Side-chain swaps in an antibody Fv directed at a bacterial DUF2442 domain-containing protein

The site on this bacterial DUF2442 domain-containing protein mixes opposing kinds of chemistry. One strand carries a lysine and a glutamate close together, while leucine, proline and phenylalanine side chains lie nearby, so a binder has to cover nonpolar surface while accommodating both charges. Every structure and outcome below is computed, and none rests on a binding measurement.

Target sequence: MIRRIQKFEALPELQLFVRFDDGKAVVYDVLDDVRDIPSYAPLETVPGLFAQVQLDQSRTCVFWNEDIDLPSDVIYDFGREVSDSTTSIES

Starting Fv: VH: QVQLQESGPGLVKPSETLSVTCTVSGGSISNLLDVWGWIRQPPGKGLEWIGSIYIFGVPWYNPSLKSRVTISVDTSKNQFSLKLSSVTAADTAVYYCARNEDDEDSLYGSAGDYYFQHWGQGTLVTVSS VL: DIQMTQSPSTLSASVGDSVTITCRASQSILNYLAWYQQKPGKAPKLLIYKASSLESGVPSRFSGSGSGTEFTLTISSLQPDDFATYYCQQYFDFTLTFGQGTKLEIK

The two are predicted to dock like this:
């Protein structure tokens, strides 16, 4: 199964919003990866770097530079699913 | 077409909690990446950002106010709210709610846009003993 | 926090003039800068985002330029409606900060 990213955005406190082609949307906490992977430390320590996240051409990976990336299936499997809180019809 | 309107107490006593609510009306806009903010302006002075929140409930705050501020969303009422505790005369200001509307045309986003396109009219809250 | 400093604090000009307002950041903010117009008793109105992009519905006589630490808002051929206070705001980091404002007065 290929998990293609439709839309993504850097959030405060090293979180990443990601929506996939199948409509699933998650908030992924990158802090755990920063803690587990020493080469990821610049995401926390370099001002502005985290916000410069980019998507690869196949839409299967986000990256910040040659040393720091996250596969889409990791984000899909381990992100916390979120829903649109304004789509309710409870008026 | 989205419209924002602040409602607040007008007058608050020192040491109490200031509470302002922003009511959102017009259109069915449900973009998870819209950003909702609170900005204040003391009379005759400049603008100060207080904090922002995503509609899915992730807030962040001005560090100078963070210990006293809570921003929350009530989706059942189309409202988001500001609470500022332990107020002093320095907290007297016009309080604005505001919104950044995410660009739905982009299939690929990057860093969020944290400027504000739409503003409420503002509500004055005076802190006086 | 990233400090934003505007100059001048007050500017006098006549209808038809062109004016320039400057905003300086205490560190590089790339192009993450917005400009707002505010009239007395009214909320701010967004004019420019990403340093140079004109918000929809804003007249083309408004233009922004700059990157890094130095930014300008230029208003060509001033109209009566343009006499207001102008603010810059950075959004490079998550702690949003505004300049102190520039009041544009009719001469």
């Amino acid at each position: 199964m290929i998990r293609r990213i439709q839309k993504f955005e850097a959030l405060p406190e090293l979180q990443l919003f990601v929506r996939f082609d199948d409509g699933k949307a998650v908030v992924y906490d990158v802090l755990d990866d920063v803690r587990d992977i020493p080469s990821y430390a610049p995401l926390e320590t370099v001002p502005g770097l985290f916000a410069q996240v980019q998507l690869d051409q196949s839409r299967t990976c986000v990256f910040w530079n040659e040393d720091i990336d996250l596969p889409s299936d990791v984000i899909y499997d381990f992100g916390r699913e979120v829903s649109d809180s304004t789509t309710s019809i409870e008026s | 077409q989205v419209q924002l309107q602040e409602s607040g107490p007008g007058l608050v006593k020192p040491s109490e909690t200031l509470s302002v609510t922003c009511t959102v009306s017009g259109g069915s806009i449900s973009n998870l990446l819209d950003v909702w903010g609170w900005i204040r302006q003391p009379p005759g002075k400049g603008l100060e950002w207080i904090g922002s929140i995503y509609i899915f409930g992730v807030p962040w705050y001005n560090p100078s106010l963070k210990s006293r501020v809570t921003i929350s969303v009530d989706t059942s009422k189309n409202q988001f709210s500001l609470k500022l505790s332990s107020v002093t005369a320095a907290d007297t200001a016009v309080y604005y709610c505001a919104r950044n509307e995410d660009d739905e045309d982009s299939l690929y986003g990057s860093a969020g846009d944290y400027y504000f396109q739409h503003w409420g009219q503002g509500t004055l809250v005076t802190v006086s003993s | 926090d990233i400090q934003m400093t505007q100059s001048p604090s007050t500017l006098s000009a006549s209808v038809g003039d062109s004016v320039t307002i400057t905003c300086r950041a205490s560190q590089s903010i790339l192009n993450y800068l917005a400009w707002y117009q505010q009239k007395p008793g009214k909320a701010p109105k967004l004019l420019i985002y990403k340093a140079s992009s004109l918000e929809s519905g804003v007249p083309s006589r408004f233009s922004g330029s700059g990157s890094g630490t130095e930014f300008t808002l230029t208003i060509s051929s001033l109209q009566p409606d343009d006499f207001a206070t102008y603010y810059c705001q950075q959004y490079f980091d998550f702690t949003l900060t505004f300049g102190q404002g520039t009041k544009l007065e009719i001469k």

Binder residues are marked HC (heavy chain) or LC (light chain), and unmarked residues belong to the target. Numbering is sequential along each chain. Each mutant is built on and compared with the reference, the best design up to that point.

1. HC A111G leaves predicted binding about the same. HC Ala111, in CDR-H3, rests against Ala51, whereas glycine only grazes Ala51 and Glu9. A new backbone hydrogen bond between HC Gly109 and Phe8 may offset the missing methyl contact. The starting design remains the reference.

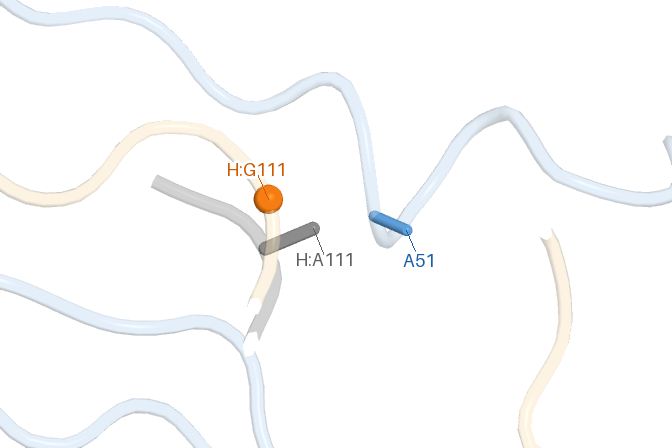
HC A111G beside Ala51, with the old side chain in gray, the new one in orange and target residues in blue. These views use one predicted model apiece and draw its polar contacts as dashes; the text goes by what most predictions agree on, which may be fewer bonds.

2. With LC L30S, the modelled interface is essentially unchanged. The CDR-L1 leucine only brushes Gln52, and serine makes no lasting contact, so little seems to be at stake here. HC Leu107 picks up Gln6, but the swap is not kept.

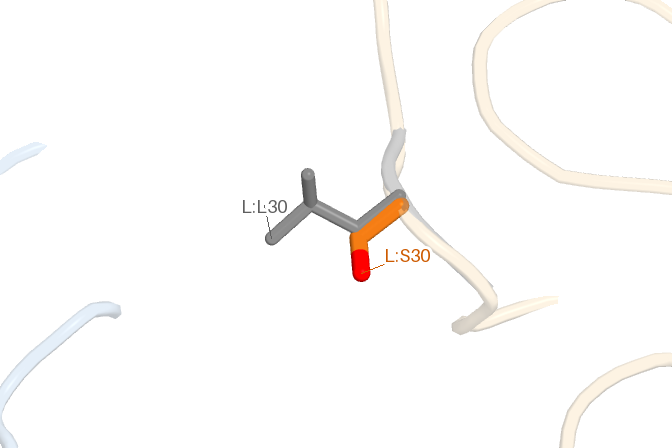
LC L30S, with the old binder overlaid on the new pose and no target residue near enough to draw.

3. HC P59T is predicted to improve binding. Neither residue at this CDR-H2 position holds a contact with the target, so contacts do not explain the result. Replacing proline frees the backbone and restores an amide hydrogen, which might help the loop settle. This mutant becomes the reference.

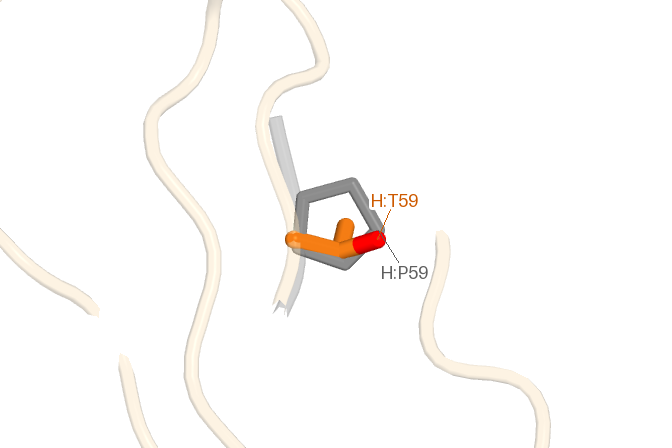
HC P59T, with no target residue near enough to draw.

4. Together, HC F56L, HC W60V, HC Y108R and LC F94L give a large predicted loss. HC Phe56 spans Leu11, Phe17, Val27 and Val82; leucine keeps only Phe17 of these and adds Asp84. HC Val60 loses Pro12, HC Arg108 only skims Gln6 and Phe8 where tyrosine lay against Phe8, and LC Leu94 keeps Pro12 but loses Leu11. The Fv also moves on the target. Thinner nonpolar coverage is a plausible cause, though no single swap can be blamed, and all are discarded.

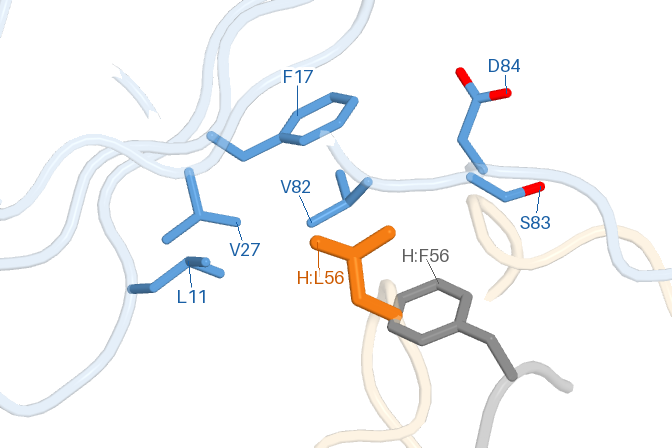
HC F56L among Leu11, Phe17, Val27, Val82, Ser83 and Asp84, with the old binder overlaid on the new pose.

5. HC D102M is predicted to impair binding. The CDR-H3 aspartate forms a salt bridge with Lys7, which uncharged methionine cannot replace; it merely brushes Glu9. The binder repositions, and HC Leu33 comes away from Lys7, Glu9 and Phe17 while CDR-H2 gains contacts around Leu11, Pro12 and Glu13. The charge pair probably helps hold the loops in register, and aspartate stays.

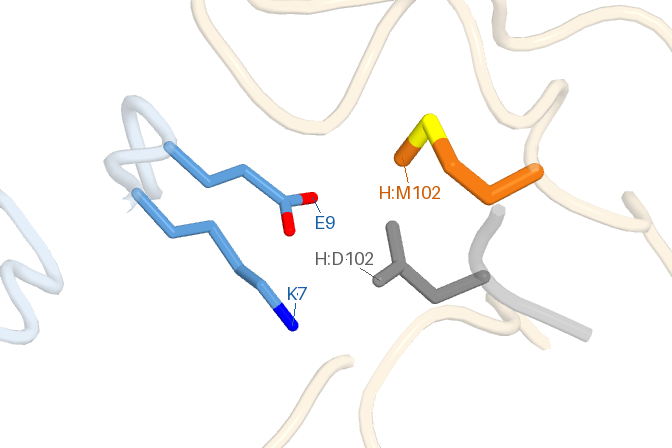
HC D102M near Lys7 and Glu9.

6. The combination of HC I55V, HC Y108V, HC A111G and HC Y114H yields a predicted gain. HC Val55 gives up a marginal contact with Ser85, HC Val108 still meets Phe8 with a smaller side chain, and HC Gly111 stays lightly against Glu9. HC His114 trades the tyrosine's hydrogen bond to the Ala10 backbone for a faint contact with Glu9, while LC Phe92 gains Pro47. Less bulk may let CDR-H3 sit better along the strand, but the credit cannot be divided, and HC A111G alone was neutral earlier. All four swaps enter the reference.

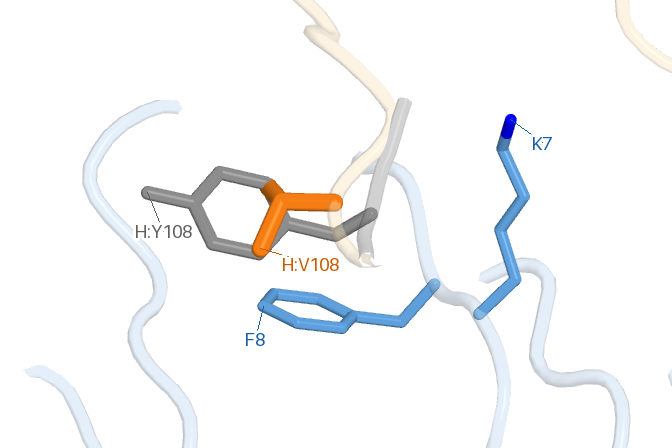
HC Y108V next to Lys7 and Phe8.

7. The modelled interface deteriorates with HC H114F. Histidine lightly contacts Glu9, and phenylalanine is similarly loose against Glu9 and Ala10. The contacts say little, but both histidine and the original tyrosine can donate a hydrogen bond, so a purely nonpolar ring may suit this polar spot poorly. Histidine is retained.

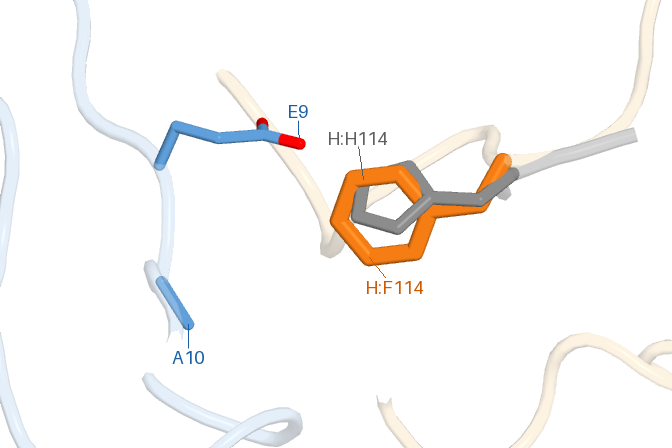
HC H114F near Glu9 and Ala10.

8. HC S30R brings neither a predicted gain nor a loss. This CDR-H1 serine has no persistent contact in the reference, and arginine just reaches Asp84 without forming a salt bridge. A nearby opposite charge is apparently not enough, and the reference stands.

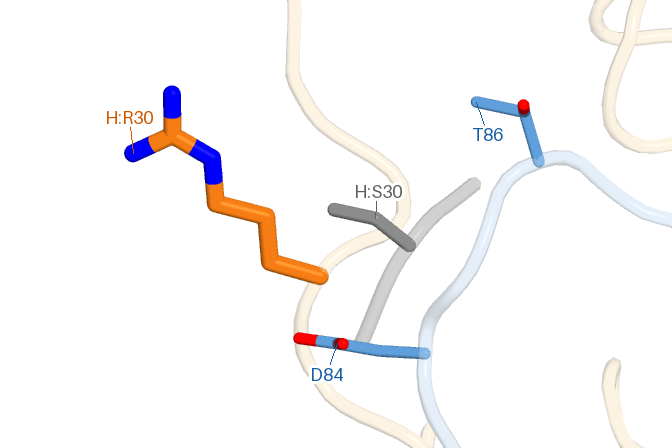
HC S30R near Asp84 and Thr86.

9. HC W60V, now on its own, makes no clear difference to predicted binding. Valine contacts Pro12 as tryptophan does, although LC Phe92 loses Pro47. The large ring thus seems dispensable in this background, which suggests that this swap alone does not account for the loss in mutant 4. It is not adopted.

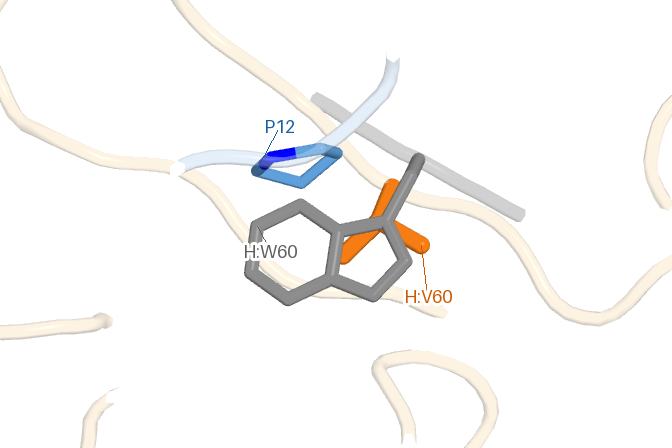
HC W60V beside Pro12.

10. Combining HC S30V, HC L107A, LC L30I and LC F94W leaves the modelled interface about level. HC Val30 grazes Asp84, and LC Ile30 brushes Gln52 as leucine did. HC Ala107 gives up Gln6 and Leu55 but forms a backbone hydrogen bond with Phe8, while LC Trp94 adds Ala10 to the Leu11 and Pro12 contacts. Gains and losses may cancel, or each may be small; none of the swaps is kept.

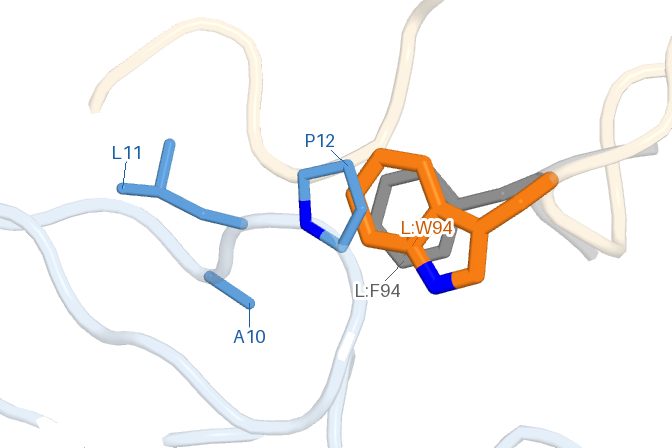
LC F94W beside Ala10, Leu11 and Pro12.

11. A predicted loss follows HC L33I. The CDR-H1 leucine lies across Lys7, Glu9 and Phe17, and isoleucine retains Lys7 and Phe17 but misses Glu9. Because the two are isomers, shape is the likely cause, with branching next to the backbone fitting less well. Leucine stays.

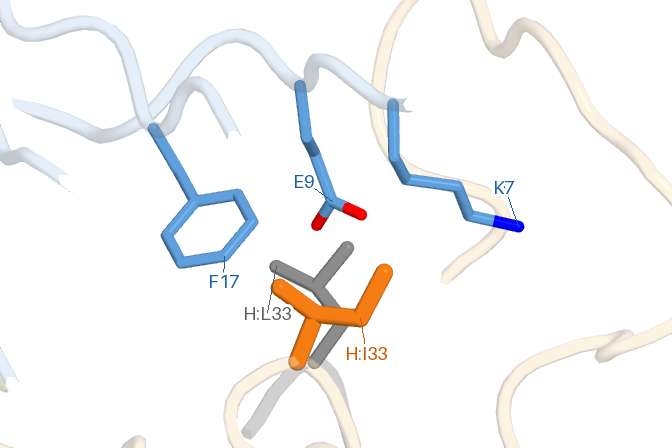
HC L33I among Lys7, Glu9 and Phe17.

12. For HC V108I, predicted binding holds steady. Valine contacts Phe8, while the longer isoleucine leans on Lys7 instead. The extra carbon appears only to exchange one contact for another, so the reference keeps valine.

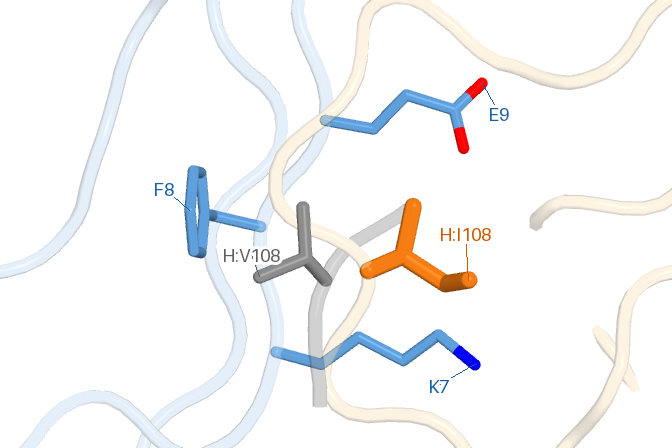
HC V108I alongside Lys7, Phe8 and Glu9.

13. HC L107H has no appreciable predicted effect. Leucine sits against Gln6 and Leu55. Histidine hydrogen-bonds to the Gln6 backbone, pairs its own backbone with that of Phe8 and contacts Arg59. The polar bonds may only repay the lost nonpolar contact and the cost of shedding water, and the swap is set aside.

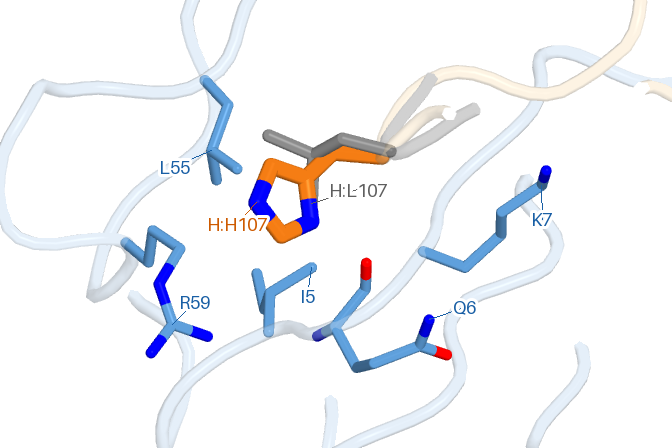
HC L107H among Ile5, Gln6, Lys7, Leu55 and Arg59.

14. With HC Y54R, HC E104W, HC S106W and LC Q27V, the modelled interface deteriorates sharply. HC Tyr54 hydrogen-bonds to Glu9 and covers Leu11; arginine makes a salt bridge with Glu9 but abandons Leu11. HC Trp104 lies against Lys7, which glutamate only brushed, and HC Trp106 contacts Gln6 but loses the serine's backbone hydrogen bond to Lys7. LC position 27 stays clear of the target. The binding orientation changes, and HC Leu33 loses Glu9. Added bulk may disrupt the fit along the strand, though the swaps are not tested separately. All are dropped.

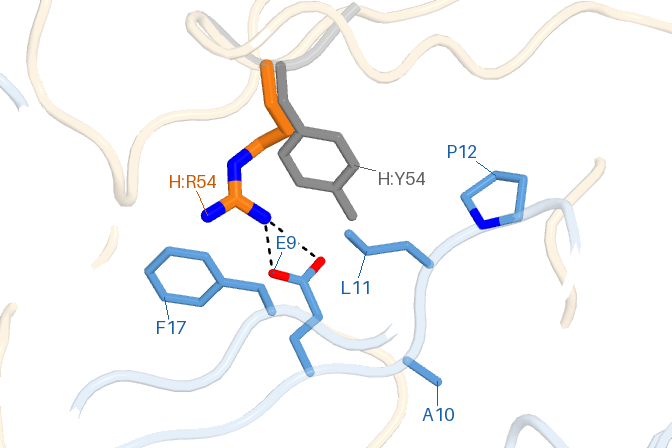
HC Y54R near Glu9, Ala10, Leu11, Pro12 and Phe17.

15. LC Y91S produces a predicted gain. Neither side chain at this CDR-L3 position engages the target, so the effect is probably indirect, perhaps through extra room for CDR-H3. HC Leu107 gains a backbone hydrogen bond with Phe8, framework HC Thr75 bonds to the Asp84 backbone, and HC Leu32 reaches Ser83. HC Asp102 also escapes the like charge of Glu9. Although HC Tyr54 loses its hydrogen bond to Glu9 and HC Val58 leaves Pro12, this mutant becomes the reference.

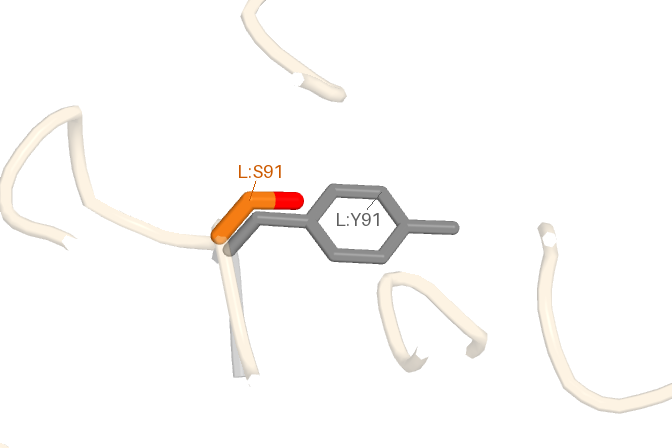
LC Y91S, with no target residue near enough to draw.

16. HC S110N leaves predicted binding much as it was. Serine bonds to Glu9 through both backbone and side chain, whereas asparagine keeps only the backbone bond. HC Gly111 loses its bond to Glu9, HC Tyr54 regains one, and HC Asp102 again lies near that glutamate. These rearrangements seem to balance, and serine is retained.

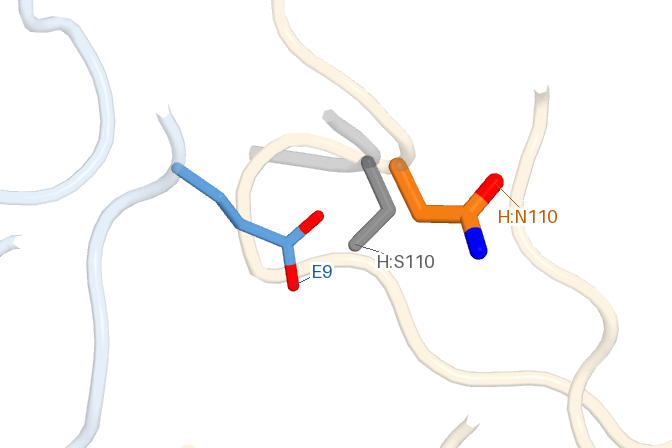
HC S110N next to Glu9.

The best design is mutant 15, which carries HC I55V, HC P59T, HC Y108V, HC A111G, HC Y114H and LC Y91S. It shows a large predicted gain over the start, and its interface is modelled with confidence.

Final Fv: VH: QVQLQESGPGLVKPSETLSVTCTVSGGSISNLLDVWGWIRQPPGKGLEWIGSIYVFGVTWYNPSLKSRVTISVDTSKNQFSLKLSSVTAADTAVYYCARNEDDEDSLVGSGGDHYFQHWGQGTLVTVSS VL: DIQMTQSPSTLSASVGDSVTITCRASQSILNYLAWYQQKPGKAPKLLIYKASSLESGVPSRFSGSGSGTEFTLTISSLQPDDFATYYCQQSFDFTLTFGQGTKLEIK

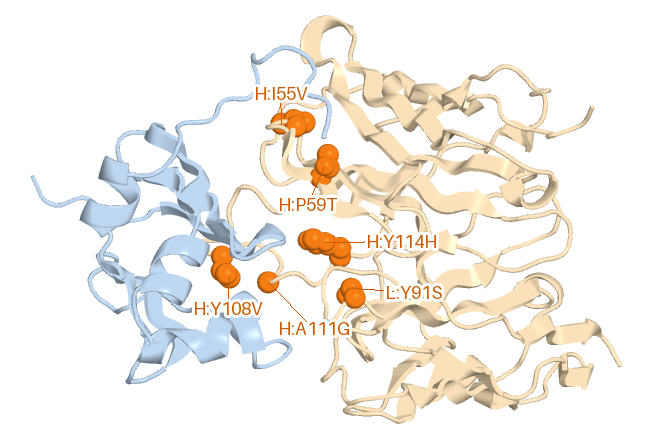
The final complex, with the target in pale blue, the binder in pale orange and side chains that differ from the start as orange spheres.

The predictions favor a CDR-H3 that follows the Lys7–Glu9 strand through backbone hydrogen bonds, with compact residues at HC 106 and HC 108–111. They favor aspartate at HC 102 opposite Lys7, leucine at HC 33, and a ring capable of hydrogen bonding at HC 114. In the final model, HC Glu104 also pairs with Arg19, and the HC framework contacts the target's tail at Asp84, Ser88 and Glu90. Aromatic side chains at HC 54, HC 56 and LC 94 cover the nonpolar patch of Leu11, Pro12, Phe17 and Val27, although their importance is inferred only from combined swaps. Away from direct contact, threonine is preferred to proline at HC 59 and serine to tyrosine at LC 91, while HC 30, HC 60, HC 107 and LC 30 tolerate the alternatives tried. The changes to avoid are removing the Lys7 salt bridge, placing isoleucine at HC 33 or phenylalanine at HC 114 and, less certainly, stripping several aromatics from the patch or crowding the strand with tryptophans.